Interviewer: The target is a bacterial bifunctional riboflavin kinase/FMN adenylyltransferase.

Target sequence: MAGPPYRVSGTVVQGDGRGRRIGFPTANLETWPRQVLPANGVYACWAGLADRAAPHPAVVNIGVRPTFGGQSMTVEAHLIHFAGDLYGQTLALDFVQRLRGEQRFAGIEALVAQIANDREAAQQTLASL

Starting nanobody, numbered sequentially: QVQLVESGGGLVQAGDSLRLSCAASGRTSSSPEMAWFRQAPGKEREFVAAIIWAIDYTYYADSVRGRFTISKDNAKNTVNLRMNSLKSEDTAIYYCAAATEFLESGYYPPEEYNYWGQGTQVTVSS

Designer: Every structure and binding change here is a computational prediction, not an observation.

Interviewer: What does T100V do in the binder's CDR3?

Designer: It ranks level with the start, which remains the working design. The starting nanobody has no reliable placement on the target. With valine replacing threonine's hydroxyl by a methyl, the position only grazes target Ala106.

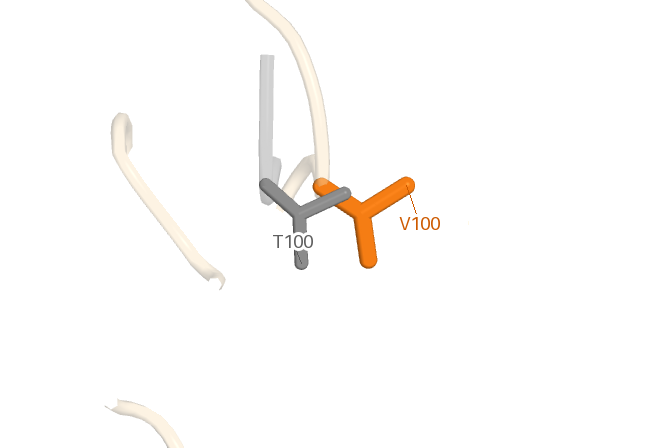
T100V, with no target residue near enough to draw; close-ups show old side chains gray, new ones orange and target residues blue. Dashes in these pictures mark polar contacts in a single prediction; the discussion ignores those that don't recur across predictions.

Interviewer: What about S31I/P32L in CDR1 together with A54V in CDR2?

Designer: That design ranks lower and is dropped. All three changes add hydrophobic bulk, but the binding geometry is uncertain before and after, so no contact explains the loss.

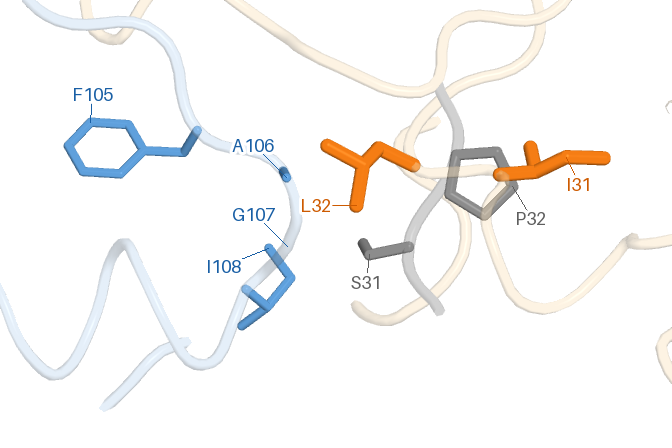
S31I/P32L, with target Phe105, Ala106, Gly107 and Ile108.

Interviewer: And F102Y, in CDR3?

Designer: It is a poorer predicted binder, so Phe102 stays. Tyrosine keeps the ring and adds a hydroxyl, but without a dependable pose I cannot say what that group meets.

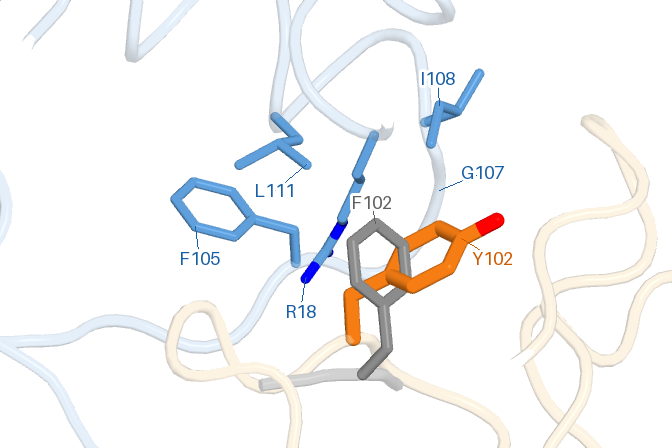
F102Y, with target Arg18, Phe105, Ile108 and Leu111.

Interviewer: How does F102S compare?

Designer: It also ranks below the working design, again with an unsettled pose. Both replacements are more polar than phenylalanine, which suggests this position prefers a purely hydrophobic side chain.

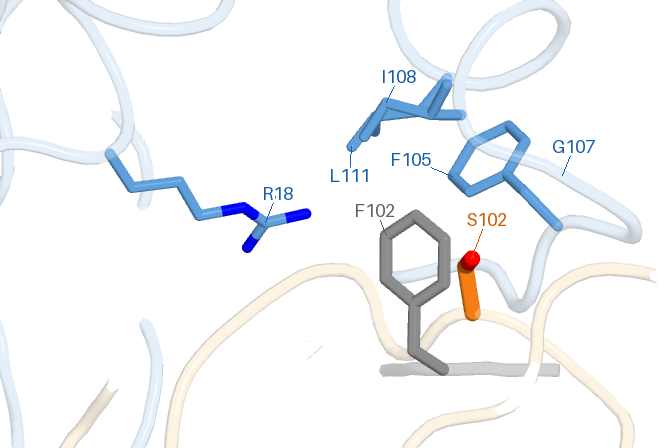
F102S, with target Arg18, Phe105, Ile108 and Leu111.

Interviewer: What happens with I55F in CDR2?

Designer: The ranking hardly moves, and Ile55 is kept. The new ring rests against target Arg18 and Ile108, where isoleucine had no trustworthy placement, but those contacts bring no clear advantage.

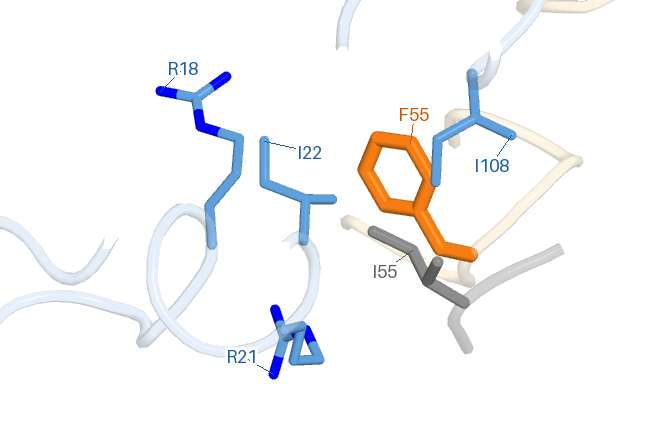
I55F, with target Arg18, Arg21, Ile22 and Ile108.

Interviewer: What does Y107D do in CDR3?

Designer: Predicted binding is about the same, so Tyr107 stays. Exchanging an aromatic ring for a short acid is a substantial chemical change, yet neither version finds a definite pose.

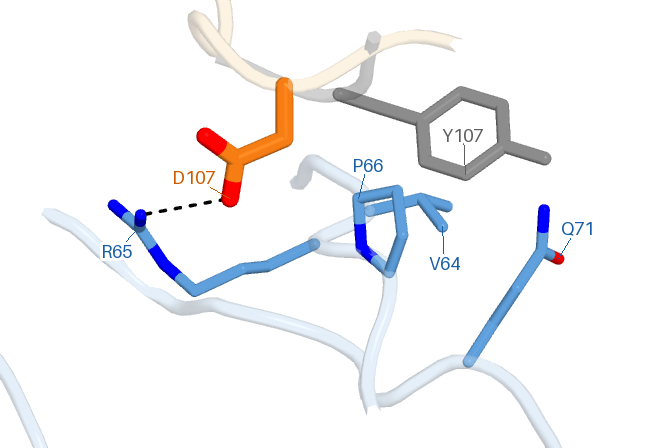
Y107D, with target Val64, Arg65, Pro66 and Gln71.

Interviewer: And S29I, in CDR1?

Designer: It ranks alongside the working design and is not adopted. Serine could not be placed reliably, and isoleucine has no consistent partner on the target to bury its hydrophobic surface.

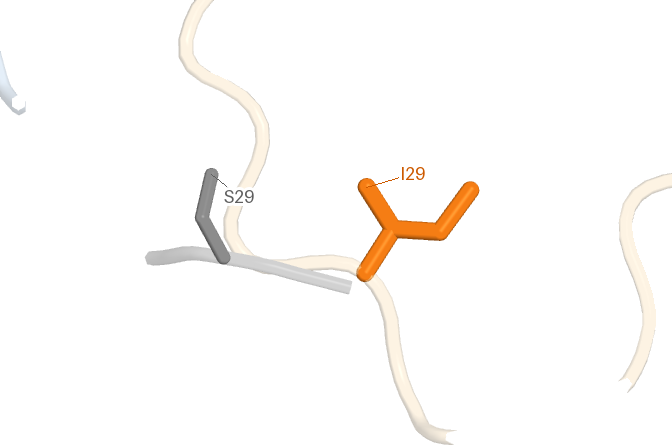
S29I, with the old binder laid onto the new pose and no target residue near enough to draw.

Interviewer: What about S29H/S30R in CDR1, combined with Y108R in CDR3?

Designer: There is no appreciable change in rank, and none is kept. The two arginines add positive charge, but the nanobody's position remains unresolved.

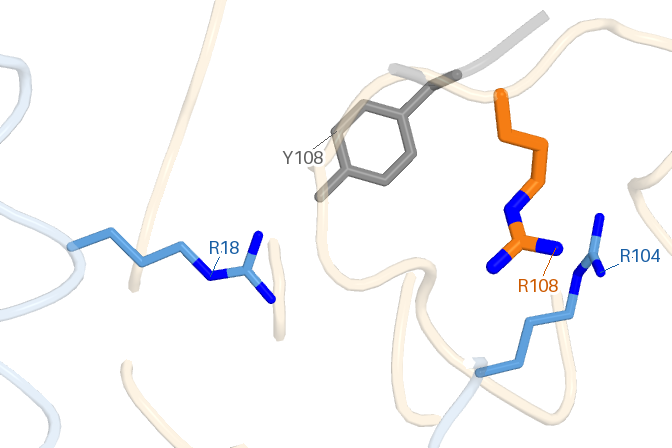
Y108R, with target Arg18 and Arg104.

Interviewer: How does G106A fare in CDR3?

Designer: It ranks about even, so Gly106 stays. Previously unplaced, the position now forms a hydrogen bond with target Val64. That bond joins the two backbones and does not directly involve the added methyl.

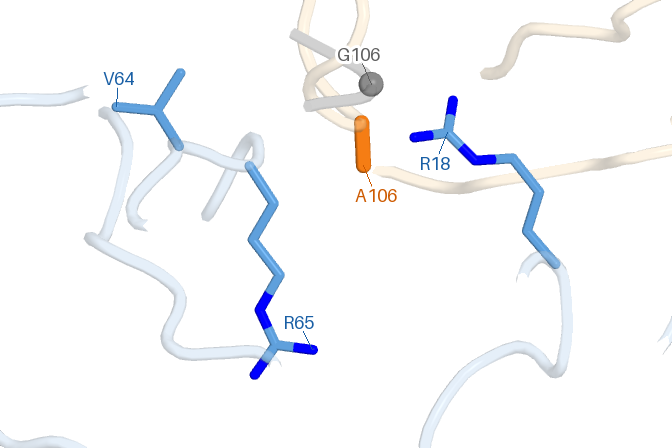
G106A, with target Arg18, Val64 and Arg65.

Interviewer: And Y108S?

Designer: The modelled interface improves greatly, and this becomes the working design. The nanobody now has a well-defined pose, with Ser108 hydrogen bonding to target Arg104. A small hydroxyl-bearing side chain may fit where tyrosine is too bulky. That would also be consistent with the lack of gain from the design carrying arginine here, though it had other changes too.

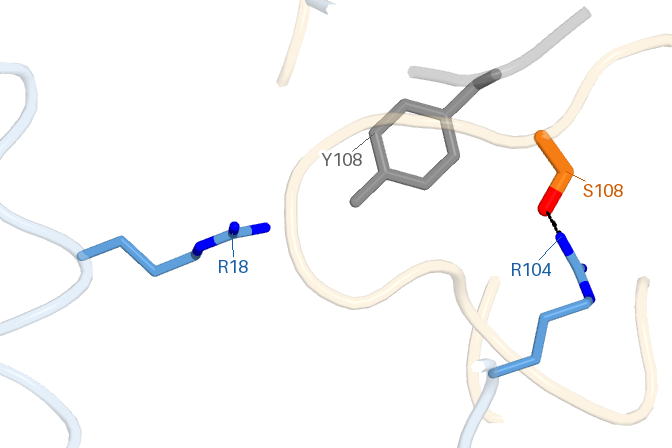
Y108S, with target Arg18 and Arg104.

Interviewer: With Ser108 in place, what does P32Y do in CDR1?

Designer: It ranks lower, so Pro32 stays. Proline sits against target Ala106, and tyrosine keeps that contact while adding a hydrogen bond to the alanine's backbone. However, binder Ile55 loses its backbone hydrogen bond to target Arg21. Replacing the rigid proline may shift the neighboring loops at a cost the new bond cannot repay.

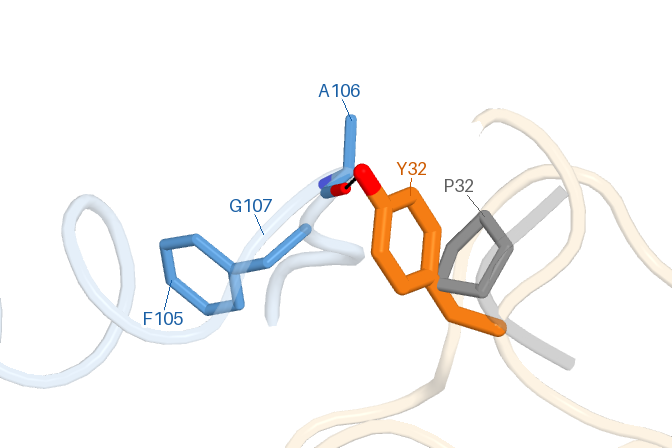
P32Y, with target Phe105, Ala106 and Gly107.

Interviewer: What about G106L?

Designer: That is a far poorer predicted binder and is discarded. Gly106 lightly brushes target Arg18 and Val64, and with leucine the defined pose disappears. Alanine was neutral in the starting design, so I suspect there is room for a methyl but not a large branched side chain.

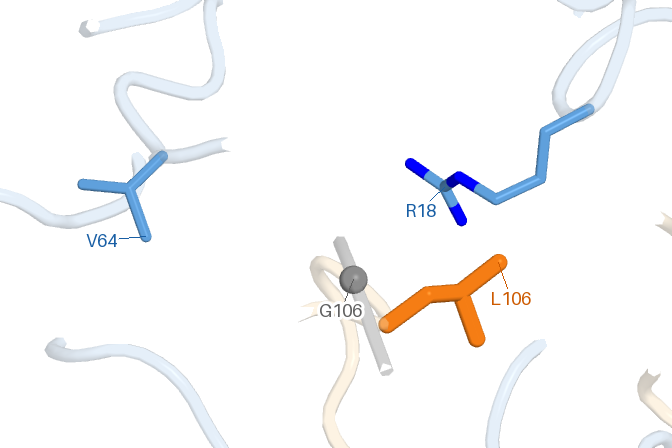
G106L, with target Arg18 and Val64.

Interviewer: And I55Y/G106F/Y107L, across CDR2 and CDR3?

Designer: The modelled interface deteriorates sharply, and the working design stands. In it, binder Ile55 lies against target Ile22 and Ile108 and bonds through its backbone to Arg21, Gly106 skims Arg18 and Val64, and Tyr107 covers Pro66. The variant has no dependable pose. Bulk at 106 is a plausible cause, given the leucine result, but the three changes cannot be separated.

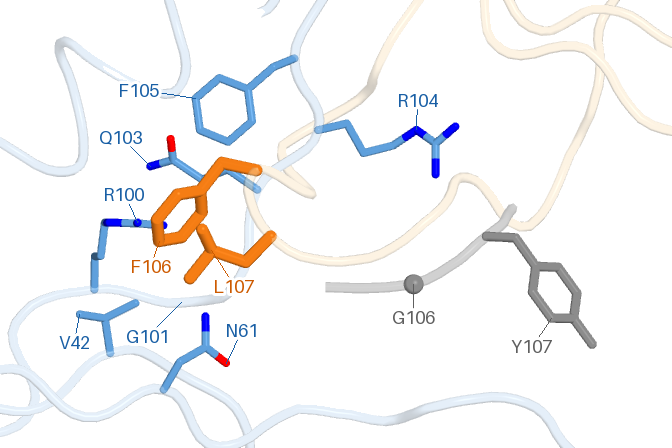
G106F/Y107L, with the variant laid onto the earlier design's pose near target Val42, Asn61, Arg100 and Arg104.

Interviewer: What does Y57W do in CDR2?

Designer: It ranks higher and is carried forward. Tyr57 hydrogen bonds to target Asp16 and lies against Asp16, Arg18 and Arg21. Tryptophan keeps the Arg18 contact and trades the others for hydrophobic Ile22 and Leu111, which probably suit its larger ring.

Nearby, binder Tyr59 gains contact with target Arg18, while Ile55 loses its bond to Arg21. Binder Glu104 loses contact with target Leu111 but also escapes the like charge of target Asp118, which may help.

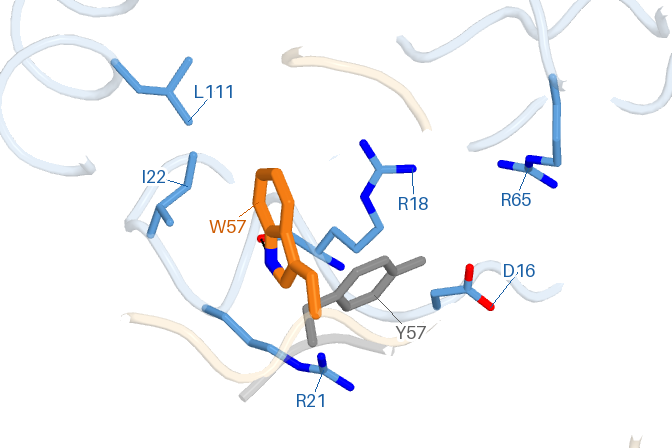
Y57W, with target Asp16, Arg18, Arg21, Ile22 and Leu111.

Interviewer: How about A54E in CDR2 with S105G/E112S in CDR3?

Designer: Together they give a better predicted binder, the new working design. Glu54 keeps alanine's contact with target Ile108 and adds a hydrogen bond to its backbone. Gly105 gives up serine's hydrogen bond to target Glu102, only grazing it and Asn61. Ser112 gives up glutamate's salt bridge to target Arg104 and retains just a faint contact.

Elsewhere, binder Glu33 gains a salt bridge to target Arg104 as binder Glu101 loses one. In the framework, Asp62 pairs with target Arg65, and Phe47 meets target Pro66. Binder Tyr59 loses a hydrogen bond to Arg18, and binder Leu103 leaves target Glu102. The gain may come from this wider rearrangement, and no single change can be credited.

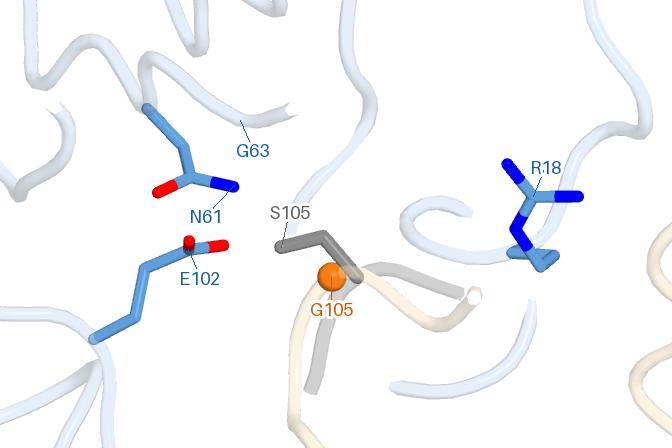
S105G, with target Arg18, Asn61, Gly63 and Glu102.

Interviewer: What does S112A do from there?

Designer: The rank is essentially unchanged, and Ser112 stays. Both side chains only just reach target Arg104, so the hydroxyl seems to contribute little.

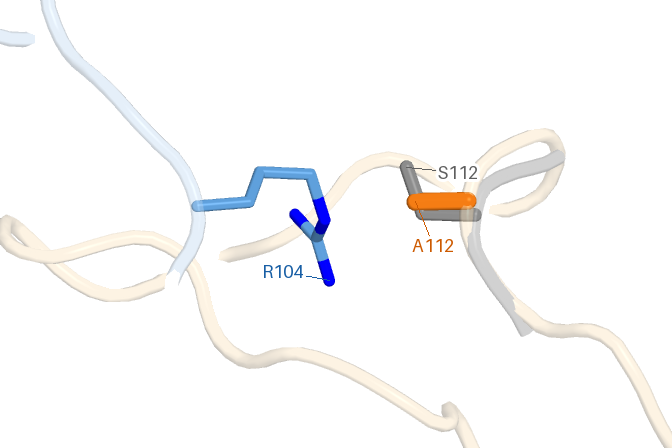
S112A, with target Arg104.

Interviewer: And E104S, in CDR3?

Designer: The modelled interface deteriorates, so Glu104 is retained. It forms a salt bridge with target Arg100, hydrogen bonds to the backbone of Gln103, including through its own backbone, and lies against Phe105 and Leu111. Serine keeps only the Leu111 contact, and binder Glu33 also loses its salt bridge to target Arg104. Glutamate's charge and reach probably both help anchor the loop.

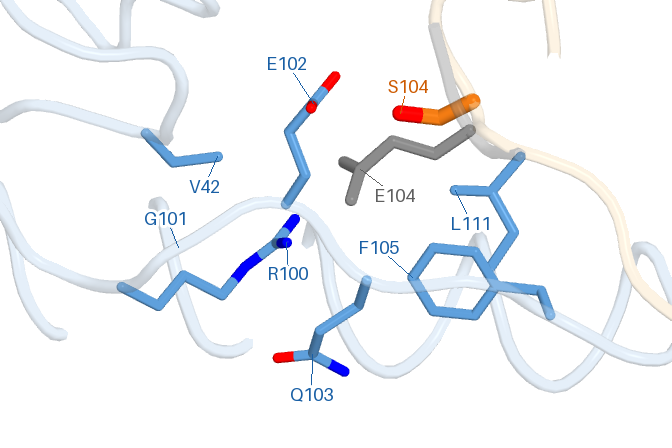
E104S, with target Arg100, Gln103, Phe105 and Leu111.

Interviewer: Which design is best overall?

Designer: The one carrying A54E/Y57W/S105G/Y108S/E112S. It ranks far higher than the start and has a confidently modelled interface.

Its sequence: QVQLVESGGGLVQAGDSLRLSCAASGRTSSSPEMAWFRQAPGKEREFVAAIIWEIDWTYYADSVRGRFTISKDNAKNTVNLRMNSLKSEDTAIYYCAAATEFLEGGYSPPESYNYWGQGTQVTVSS

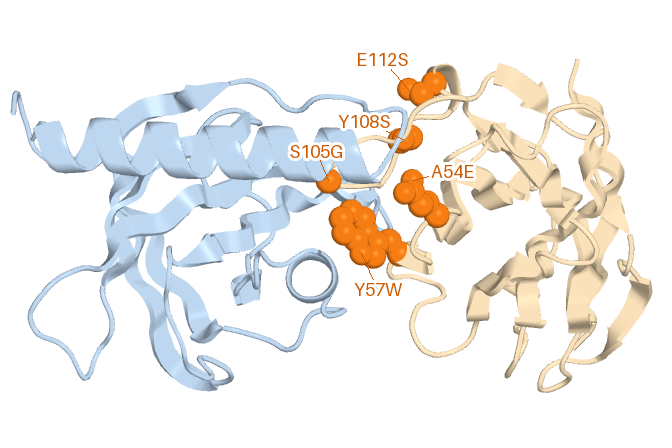
The final complex, with the target pale blue, the binder pale orange and side chains that differ from the start as orange spheres.

Interviewer: What does this target want from a binder?

Designer: The predictions favor hydrophobic coverage of its Ile22, Phe105, Ile108 and Leu111. Binder Trp57 supplies a large ring beside target Arg18, while Phe102 covers target Phe105, Ile108 and Leu111 and bonds backbone to backbone with Phe105. Binder Ile55 and Glu54 also meet target Ile108, Pro32 meets Ala106, and Tyr107 and Phe47 cover Pro66.

The target's arginines favor well-placed acidic or small polar partners: binder Glu104 for Arg100, Ser108 and Glu33 for Arg104, and Asp62 for target Arg65, although the binder's own Arg65 brings a like charge close by. The single changes support Ser108, Trp57 and Glu104 most directly, while many of the other roles rest on modelled contacts alone.

The predictions argue against bulk at binder positions 106 and 108, tyrosine at 32, polar replacements for Phe102 and trimming Glu104 to serine. They favor judging a new hydrogen bond by what happens across the whole interface, since gaining one can accompany a loss elsewhere.